# A nanobody against a PIN domain-containing protein

Our target is a PIN domain-containing protein from a Deltaproteobacteria bacterium: MKIFFDTNVLIAAFIVRGTCSELFDHCLVEHKIYISQWVLDELYEKLVRKFCFPKAKVDQIVSFICKNTEMITYTPLSTPICRDSDDDHVLASAVSGNVDCLISGDEDLLVLKNFQGLPIIRPGDFWRFEKEKTGL

Our starting nanobody, numbered sequentially along the chain: EVQLQASGGGLVQAGGSLRLSCAASRSTSIIFEMGWYRQAPGKQRELVASIFRTQSTEYPDSVKGRFAISRDNAENTVYLQMNSLKPEDTAVYYCNTWQLGGREFWGQGTQVTVSS

Structure prediction before any mutation:
Amino acid sequence: MKIFFDTNVLIAAFIVRGTCSELFDHCLVEHKIYISQWVLDELYEKLVRKFCFPKAKVDQIVSFICKNTEMITYTPLSTPICRDSDDDHVLASAVSGNVDCLISGDEDLLVLKNFQGLPIIRPGDFWRFEKEKTGL
Amino acid sequence: EVQLQASGGGLVQAGGSLRLSCAASRSTSIIFEMGWYRQAPGKQRELVASIFRTQSTEYPDSVKGRFAISRDNAENTVYLQMNSLKPEDTAVYYCNTWQLGGREFWGQGTQVTVSS
Repeated sequence: MKIFFDTNVLIAAFIVRGTCSELFDHCLVEHKIYISQWVLDELYEKLVRKFCFPKAKVDQIVSFICKNTEMITYTPLSTPICRDSDDDHVLASAVSGNVDCLISGDEDLLVLKNFQGLPIIRPGDFWRFEKEKTGL
Repeated sequence: EVQLQASGGGLVQAGGSLRLSCAASRSTSIIFEMGWYRQAPGKQRELVASIFRTQSTEYPDSVKGRFAISRDNAENTVYLQMNSLKPEDTAVYYCNTWQLGGREFWGQGTQVTVSS
């Protein structure tokens, strides 16, 4: 399947061992992980400003993600959808990529449940989604 | 190699304005952060403004409300609008980039002189 990861799910996957890191590792092997330039730029900024990581560590994380994911070119949404306009960029990215789902922990995205045929799911709900889609 | 070309410096009277620009030559790498630094004679180089590809900005208190940084991601170009200039703003202004691959690049600088 084609799986789009939002920024905060990616950050969580690299900060601590848990649901997001296990999900990321699984999707690297069994699926195709998609991001957009917006996700990558926001990831860089948050790792530097919010988490105060050394630039060398940020570069390692970002370089690894670039090597192991597919980059989507996206068209902005025609109208605002989310309360936070930054979330509209994530939504537009996932829709433009024709991905099978968007994985997010963001309530502003999750409240949509499905947008233009795109399922929006929590990291913890991915395993149920995968079983339903693959019949395994 | 990335080359940084800074321009827009010069002599201006106190209270005046200048607009600096800096273009990165064609880069094969993502430029995540661009910024302006300054150095006056006998002083250490200091941050003046920085901007991310997200357009998020940072300023030290000494220039907040007087200086505005902006960037054109498509052209890898950063601008610094400097208003209400003071003699204390007299320095060589350097642009800087931080790129994917852990690479930092500096421009040659442009002189800004504010007369009283």

Every structure and binding effect here is a model prediction, and experiments might show something different.

## CDR1 and the target's Y44

We begin with F32->Y in the binder's CDR1, where the phenylalanine rests against the target's L40, Y44 and V62. This substitution is predicted to improve binding. The tyrosine keeps those neighbours, reaches the target's D41 and hydrogen-bonds to its Q37, so the added hydroxyl seems to find a polar partner. This becomes the running best.

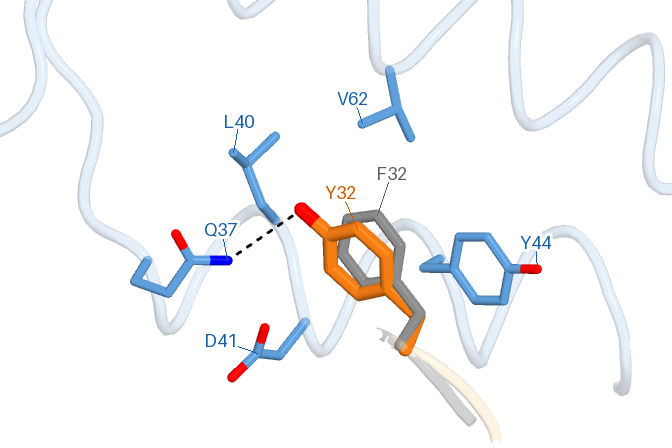
F32->Y near target Q37, L40, D41, Y44 and V62, with the old side chain gray, the new one orange and target residues blue. The close-ups each come from a single predicted structure, whose polar contacts are dashed; some don't hold up in repeat predictions, and the text doesn't count them.

Next we pair Y32->L, replacing that same tyrosine, with R103->G in CDR3, where the arginine has no lasting target contact. So edited, the binder is predicted to bind more strongly. L32 retains only the target's Y44, and G103 just grazes its D59. Meanwhile, the binder's E33 gains a hydrogen bond to Y44, and its W98 meets the target's A56 and D59. Perhaps the loops settle differently, but we can't credit either substitution alone. Both carry forward.

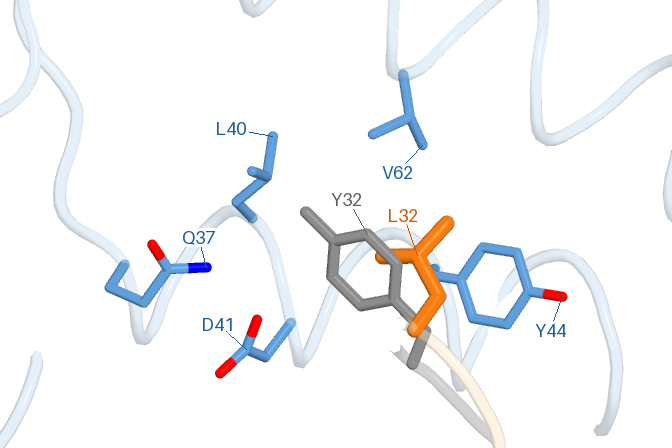
Y32->L beside target Q37, L40, D41, Y44 and V62.

## CDR2 and the acidic helix

Now take F52->W, R53->P and Q99->D. The binder's F52 lies against the target's Y44, E45, V48 and R49. Its R53 touches the target's Q37 and forms a salt bridge with D41, while its Q99 only brushes the target's D59. Following these substitutions, predicted binding is far weaker, and no reliable complex emerges. Extra bulk, a lost charge pair or an acid near D59 could each be responsible. We keep the running best.

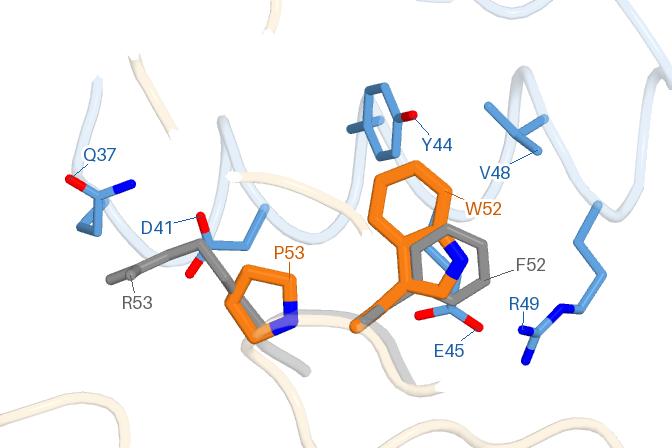
F52->W and R53->P overlaid on the earlier pose, with target Q37, D41, Y44, E45, V48 and R49.

Our next mutant combines T54->R, W98->Y and G101->E. The binder's T54 touches the target's D41 and hydrogen-bonds to E45. In CDR3, W98 contacts the target's K55, A56 and D59, and G101 bonds to D59 through its backbone. This mutant is expected to be better able to bind.

R54 now lies against the target's W38 and forms salt bridges with its E42, E45 and D86. Y98 stays against K55 and D59. E101 keeps the backbone bond, touches the target's S63 and pairs with its K67. Matching charges is a plausible explanation, though the substitutions arrive together. This is our new running best.

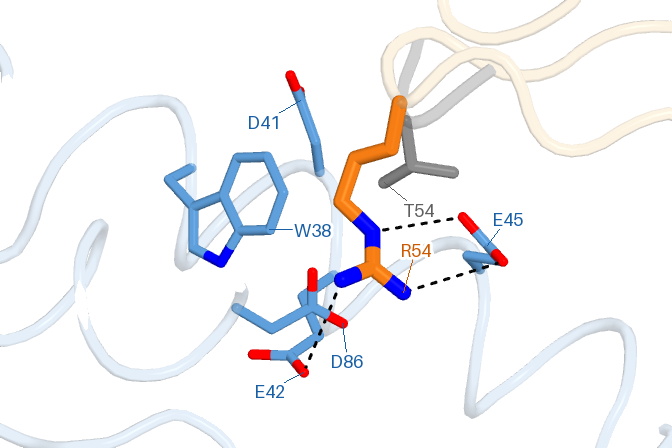
T54->R among target W38, D41, E42, E45 and D86.

What about F52->H alone, replacing the ring that covers the target's Y44, E45, V48 and R49? The flag here is a large predicted affinity loss. The model cannot place this binder with confidence. Histidine is smaller and more polar, so it may be a poor cover for the nonpolar surfaces of Y44 and V48. We leave it behind.

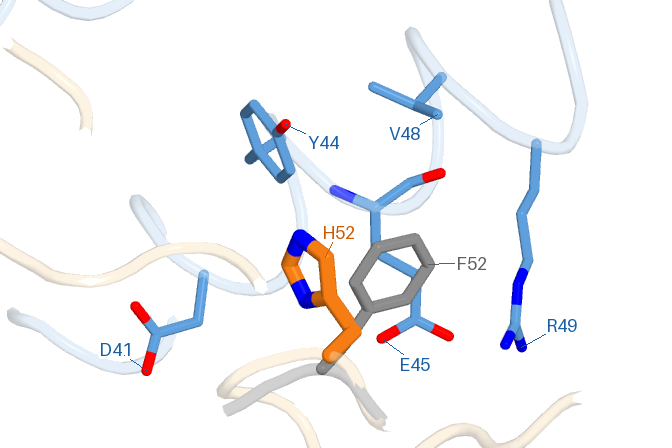
F52->H overlaid on the earlier pose, with target D41, Y44, E45, V48 and R49.

## The charged contacts of CDR3, CDR2 and CDR1

Consider E101->L, at the binder glutamate that contacts the target's D59, S63 and K67. It is predicted to impair binding severely. Leucine keeps only S63, and the neighbouring binder residue L100 loses its hold on the target's D59, V62 and S63. The glutamate may both supply a charge and help seat the loop, so it stays.

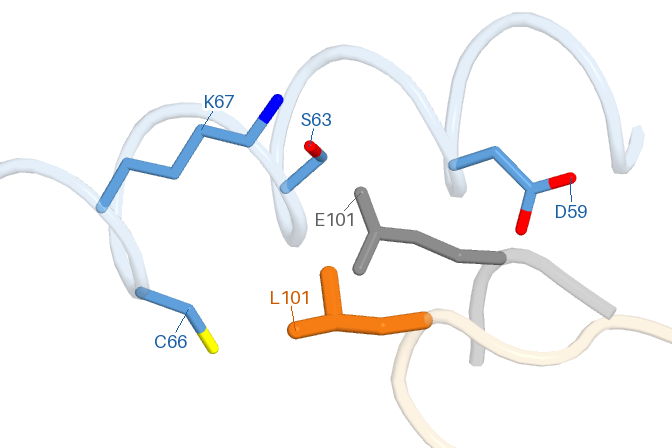
E101->L near target D59, S63, C66 and K67.

Now try R54->H with E101->S. The arginine pairs with the target's E42, E45 and D86, and the glutamate with its K67. With these substitutions, we expect the binder to bind less strongly. H54 still touches the target's W38 and D41 and hydrogen-bonds to E45, while S101 bonds to its D59 and S63. These neutral contacts apparently fall short of the salt bridges they replace. The running best stands.

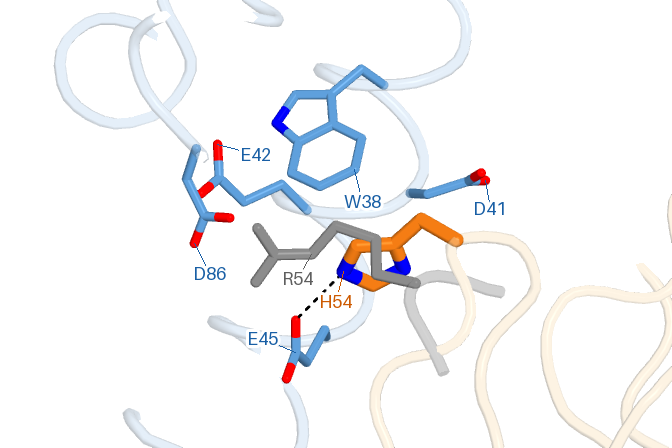
R54->H with target W38, D41, E42, E45 and D86.

Over in CDR1, we make E33->D. This binder glutamate hydrogen-bonds to the target's Y44 and forms a salt bridge with its K55. Following the substitution, computed binding is much weaker, with no dependable pose. Notice that the charge is unchanged and the side chain is just one carbon shorter. Reach probably matters here, and we retain E33.

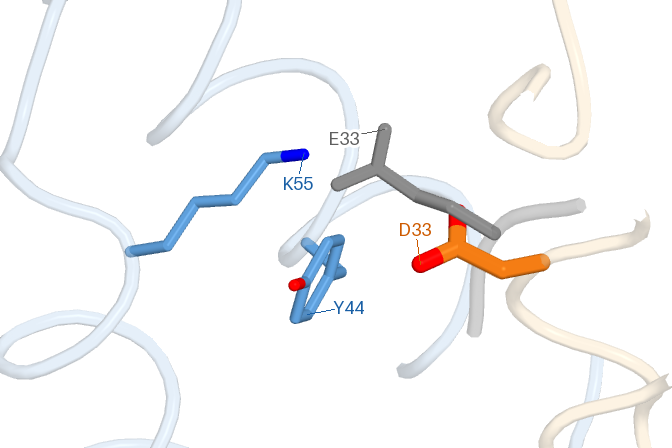
E33->D beside target Y44 and K55.

## The rings at positions 52 and 98

We turn to F52->L with R53->S, changing the ring over the target's Y44 and V48 and the arginine paired with its D41. This mutant is predicted to be far less able to bind. L52 still meets Y44, E45 and R49 but misses V48, and S53 offers D41 only a hydrogen bond. Less coverage and less charge could both contribute. Neither substitution is kept.

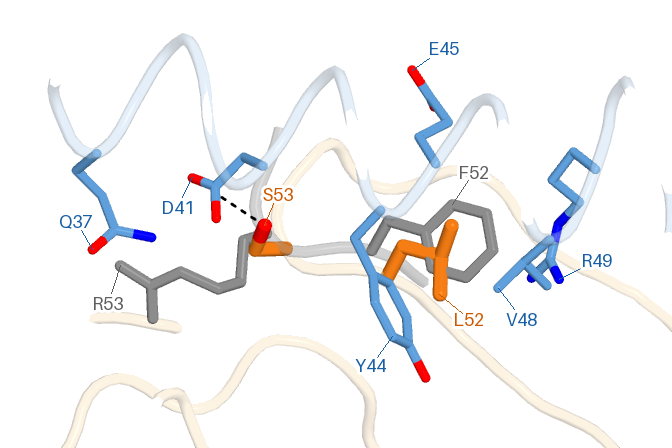
F52->L and R53->S with target Q37, D41, Y44, E45, V48 and R49.

Then comes Y98->S, where the binder's tyrosine leans on the target's K55 and D59. We flag a large predicted drop in affinity. Serine scarcely reaches the target's Y44 and K55, and the binder's E33 loses its hydrogen bond to Y44. A large ring here seems to fill space and support its neighbours, so Y98 remains.

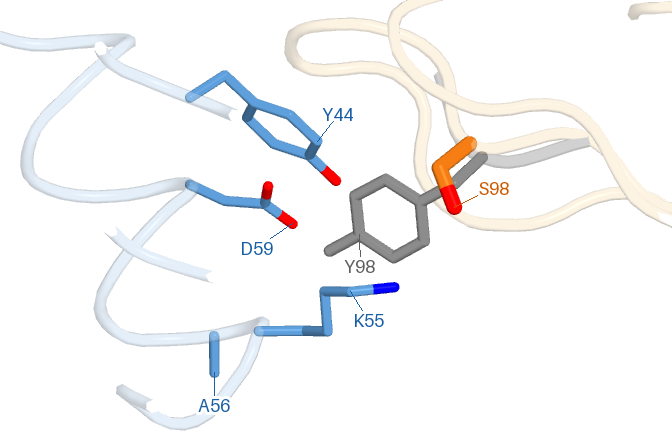
Y98->S near target Y44, K55, A56 and D59.

## Across the binding face

Here we combine L32->A, R54->I and E101->D. The old residues contact, respectively, the target's Y44, its acidic cluster and its K67. Together these substitutions are expected to weaken binding greatly. The model finds no convincing arrangement, so we have no new contacts to inspect. Isoleucine cannot pair with acids, and the other side chains get shorter, but we can't separate the effects. The running best is unchanged.

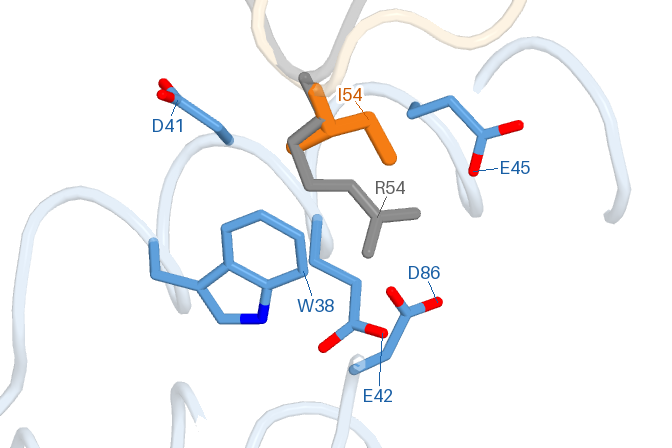
R54->I with target W38, D41, E42, E45 and D86.

Next is R54->S with E101->S, again at the partners of the target's acidic cluster and K67. Edited this way, the binder is predicted to bind far less strongly. S54 holds only a hydrogen bond to the target's E45, and S101 makes no persistent contact. The earlier H54 mutant also carries S101 and suffers less, which suggests that histidine's contact with the target's W38 and D41 is worth something. We discard this pair.

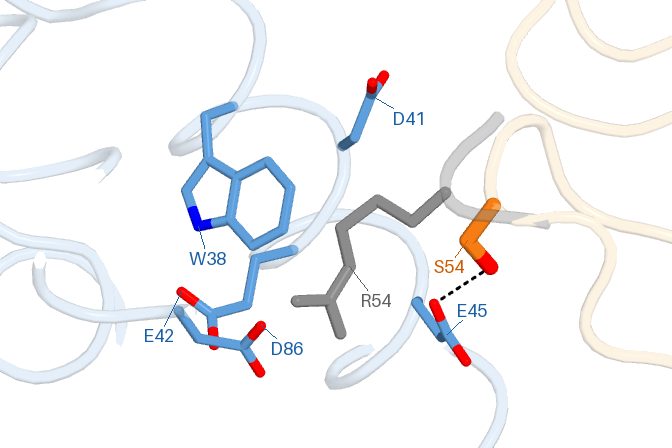
R54->S among target W38, D41, E42, E45 and D86.

Now we make L32->S, E33->Y and E101->Q. The binder's L32 and E33 both touch the target's Y44, while E33 and E101 pair with its K55 and K67. Following these substitutions, modelled binding is much weaker. S32 hydrogen-bonds to Y44, Y33 lies against K55, and Q101 keeps the target's D59 and S63. Neither lysine retains its salt bridge, a likely cost, though the change at 32 may contribute. None carries forward.

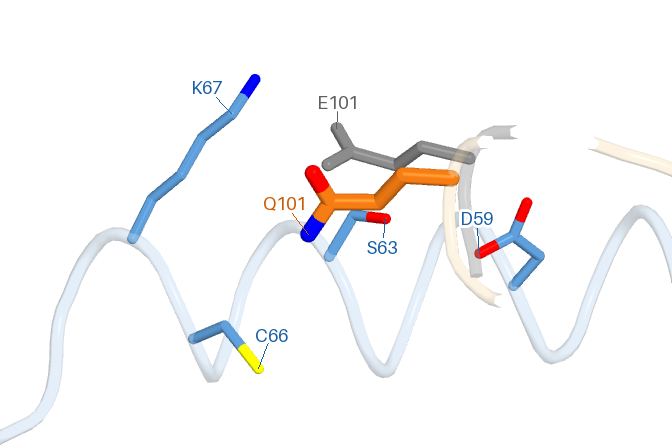
E101->Q near target D59, S63, C66 and K67.

Take F52->R, R53->G and R54->Q, along the CDR2 stretch that covers the target's Y44 and V48 and pairs with its D41, E42, E45 and D86. This mutant is expected to be much less able to bind, and its placement is uncertain. An arginine at 52, near the target's R49, probably cannot make up for losing the ring and the neighbouring positive charges. We stay with the running best.

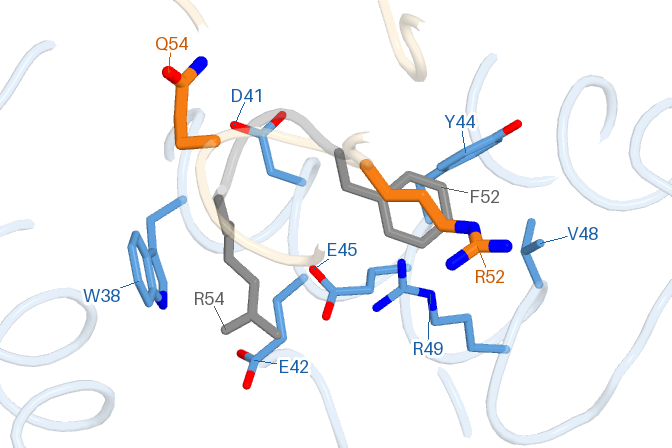
F52->R and R54->Q overlaid on the earlier pose, with target W38, D41, E42, Y44, E45, V48 and R49.

Consider F52->N with E101->K, replacing the ring against the target's Y44 and V48 and the acid paired with its K67. The flag is a steep predicted affinity loss, with no trustworthy pose. Asparagine offers little nonpolar surface, and lysine would put like charges together. Either could explain the result, and we keep neither.

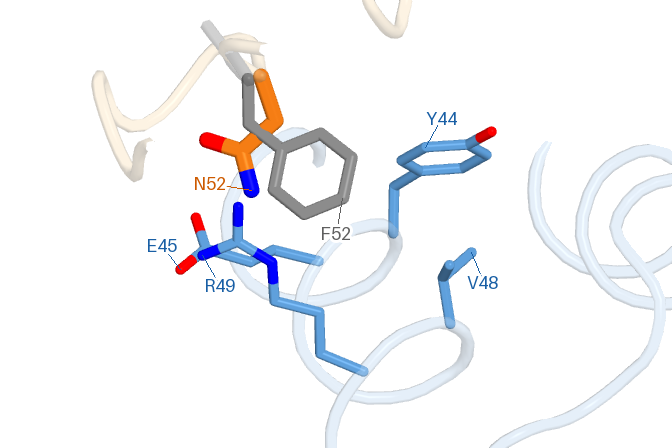
F52->N overlaid on the earlier pose, with target Y44, E45, V48 and R49.

## What this target wants

Our best design overall carries F32->L, T54->R, W98->Y, G101->E and R103->G. Its modelled interface is confident, and it is predicted to bind far better than the start.

Its sequence is: EVQLQASGGGLVQAGGSLRLSCAASRSTSIILEMGWYRQAPGKQRELVASIFRRQSTEYPDSVKGRFAISRDNAENTVYLQMNSLKPEDTAVYYCNTYQLEGGEFWGQGTQVTVSS

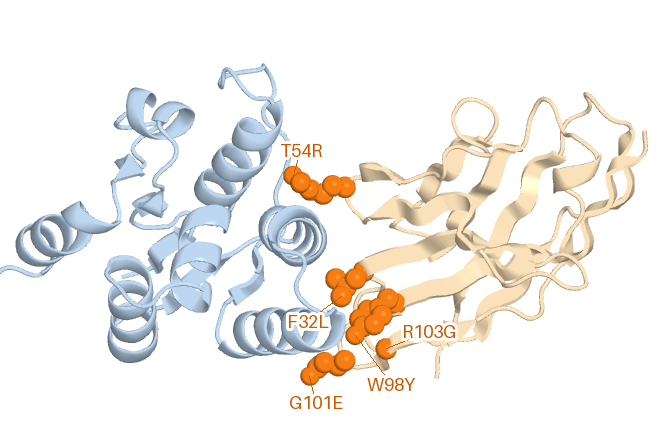
The final complex, with the target pale blue, the binder pale orange and side chains that differ from the start as orange spheres.

The predictions favor a nonpolar centre flanked by matched charges. At the centre, they favor the binder's F52 over the target's Y44 and V48, with L32 also against Y44. In CDR3, they favor a ring at 98 against the target's K55 and D59, with L100 beside its V62.

Around that centre, they favor arginines at binder positions 53 and 54, facing the target's D41, E42, E45 and D86, and glutamates at 33 and 101, reaching its K55 and K67. The binder's S56 and T57 add hydrogen bonds to the target's R49.

The clearest things to avoid, each tested alone, are histidine at 52, aspartate at 33, serine at 98 and leucine at 101. The evidence at 32, 53 and 54 comes largely from combined substitutions and is less certain. Overall, the predictions favor side chains with both the matching chemistry and the length to reach their partners.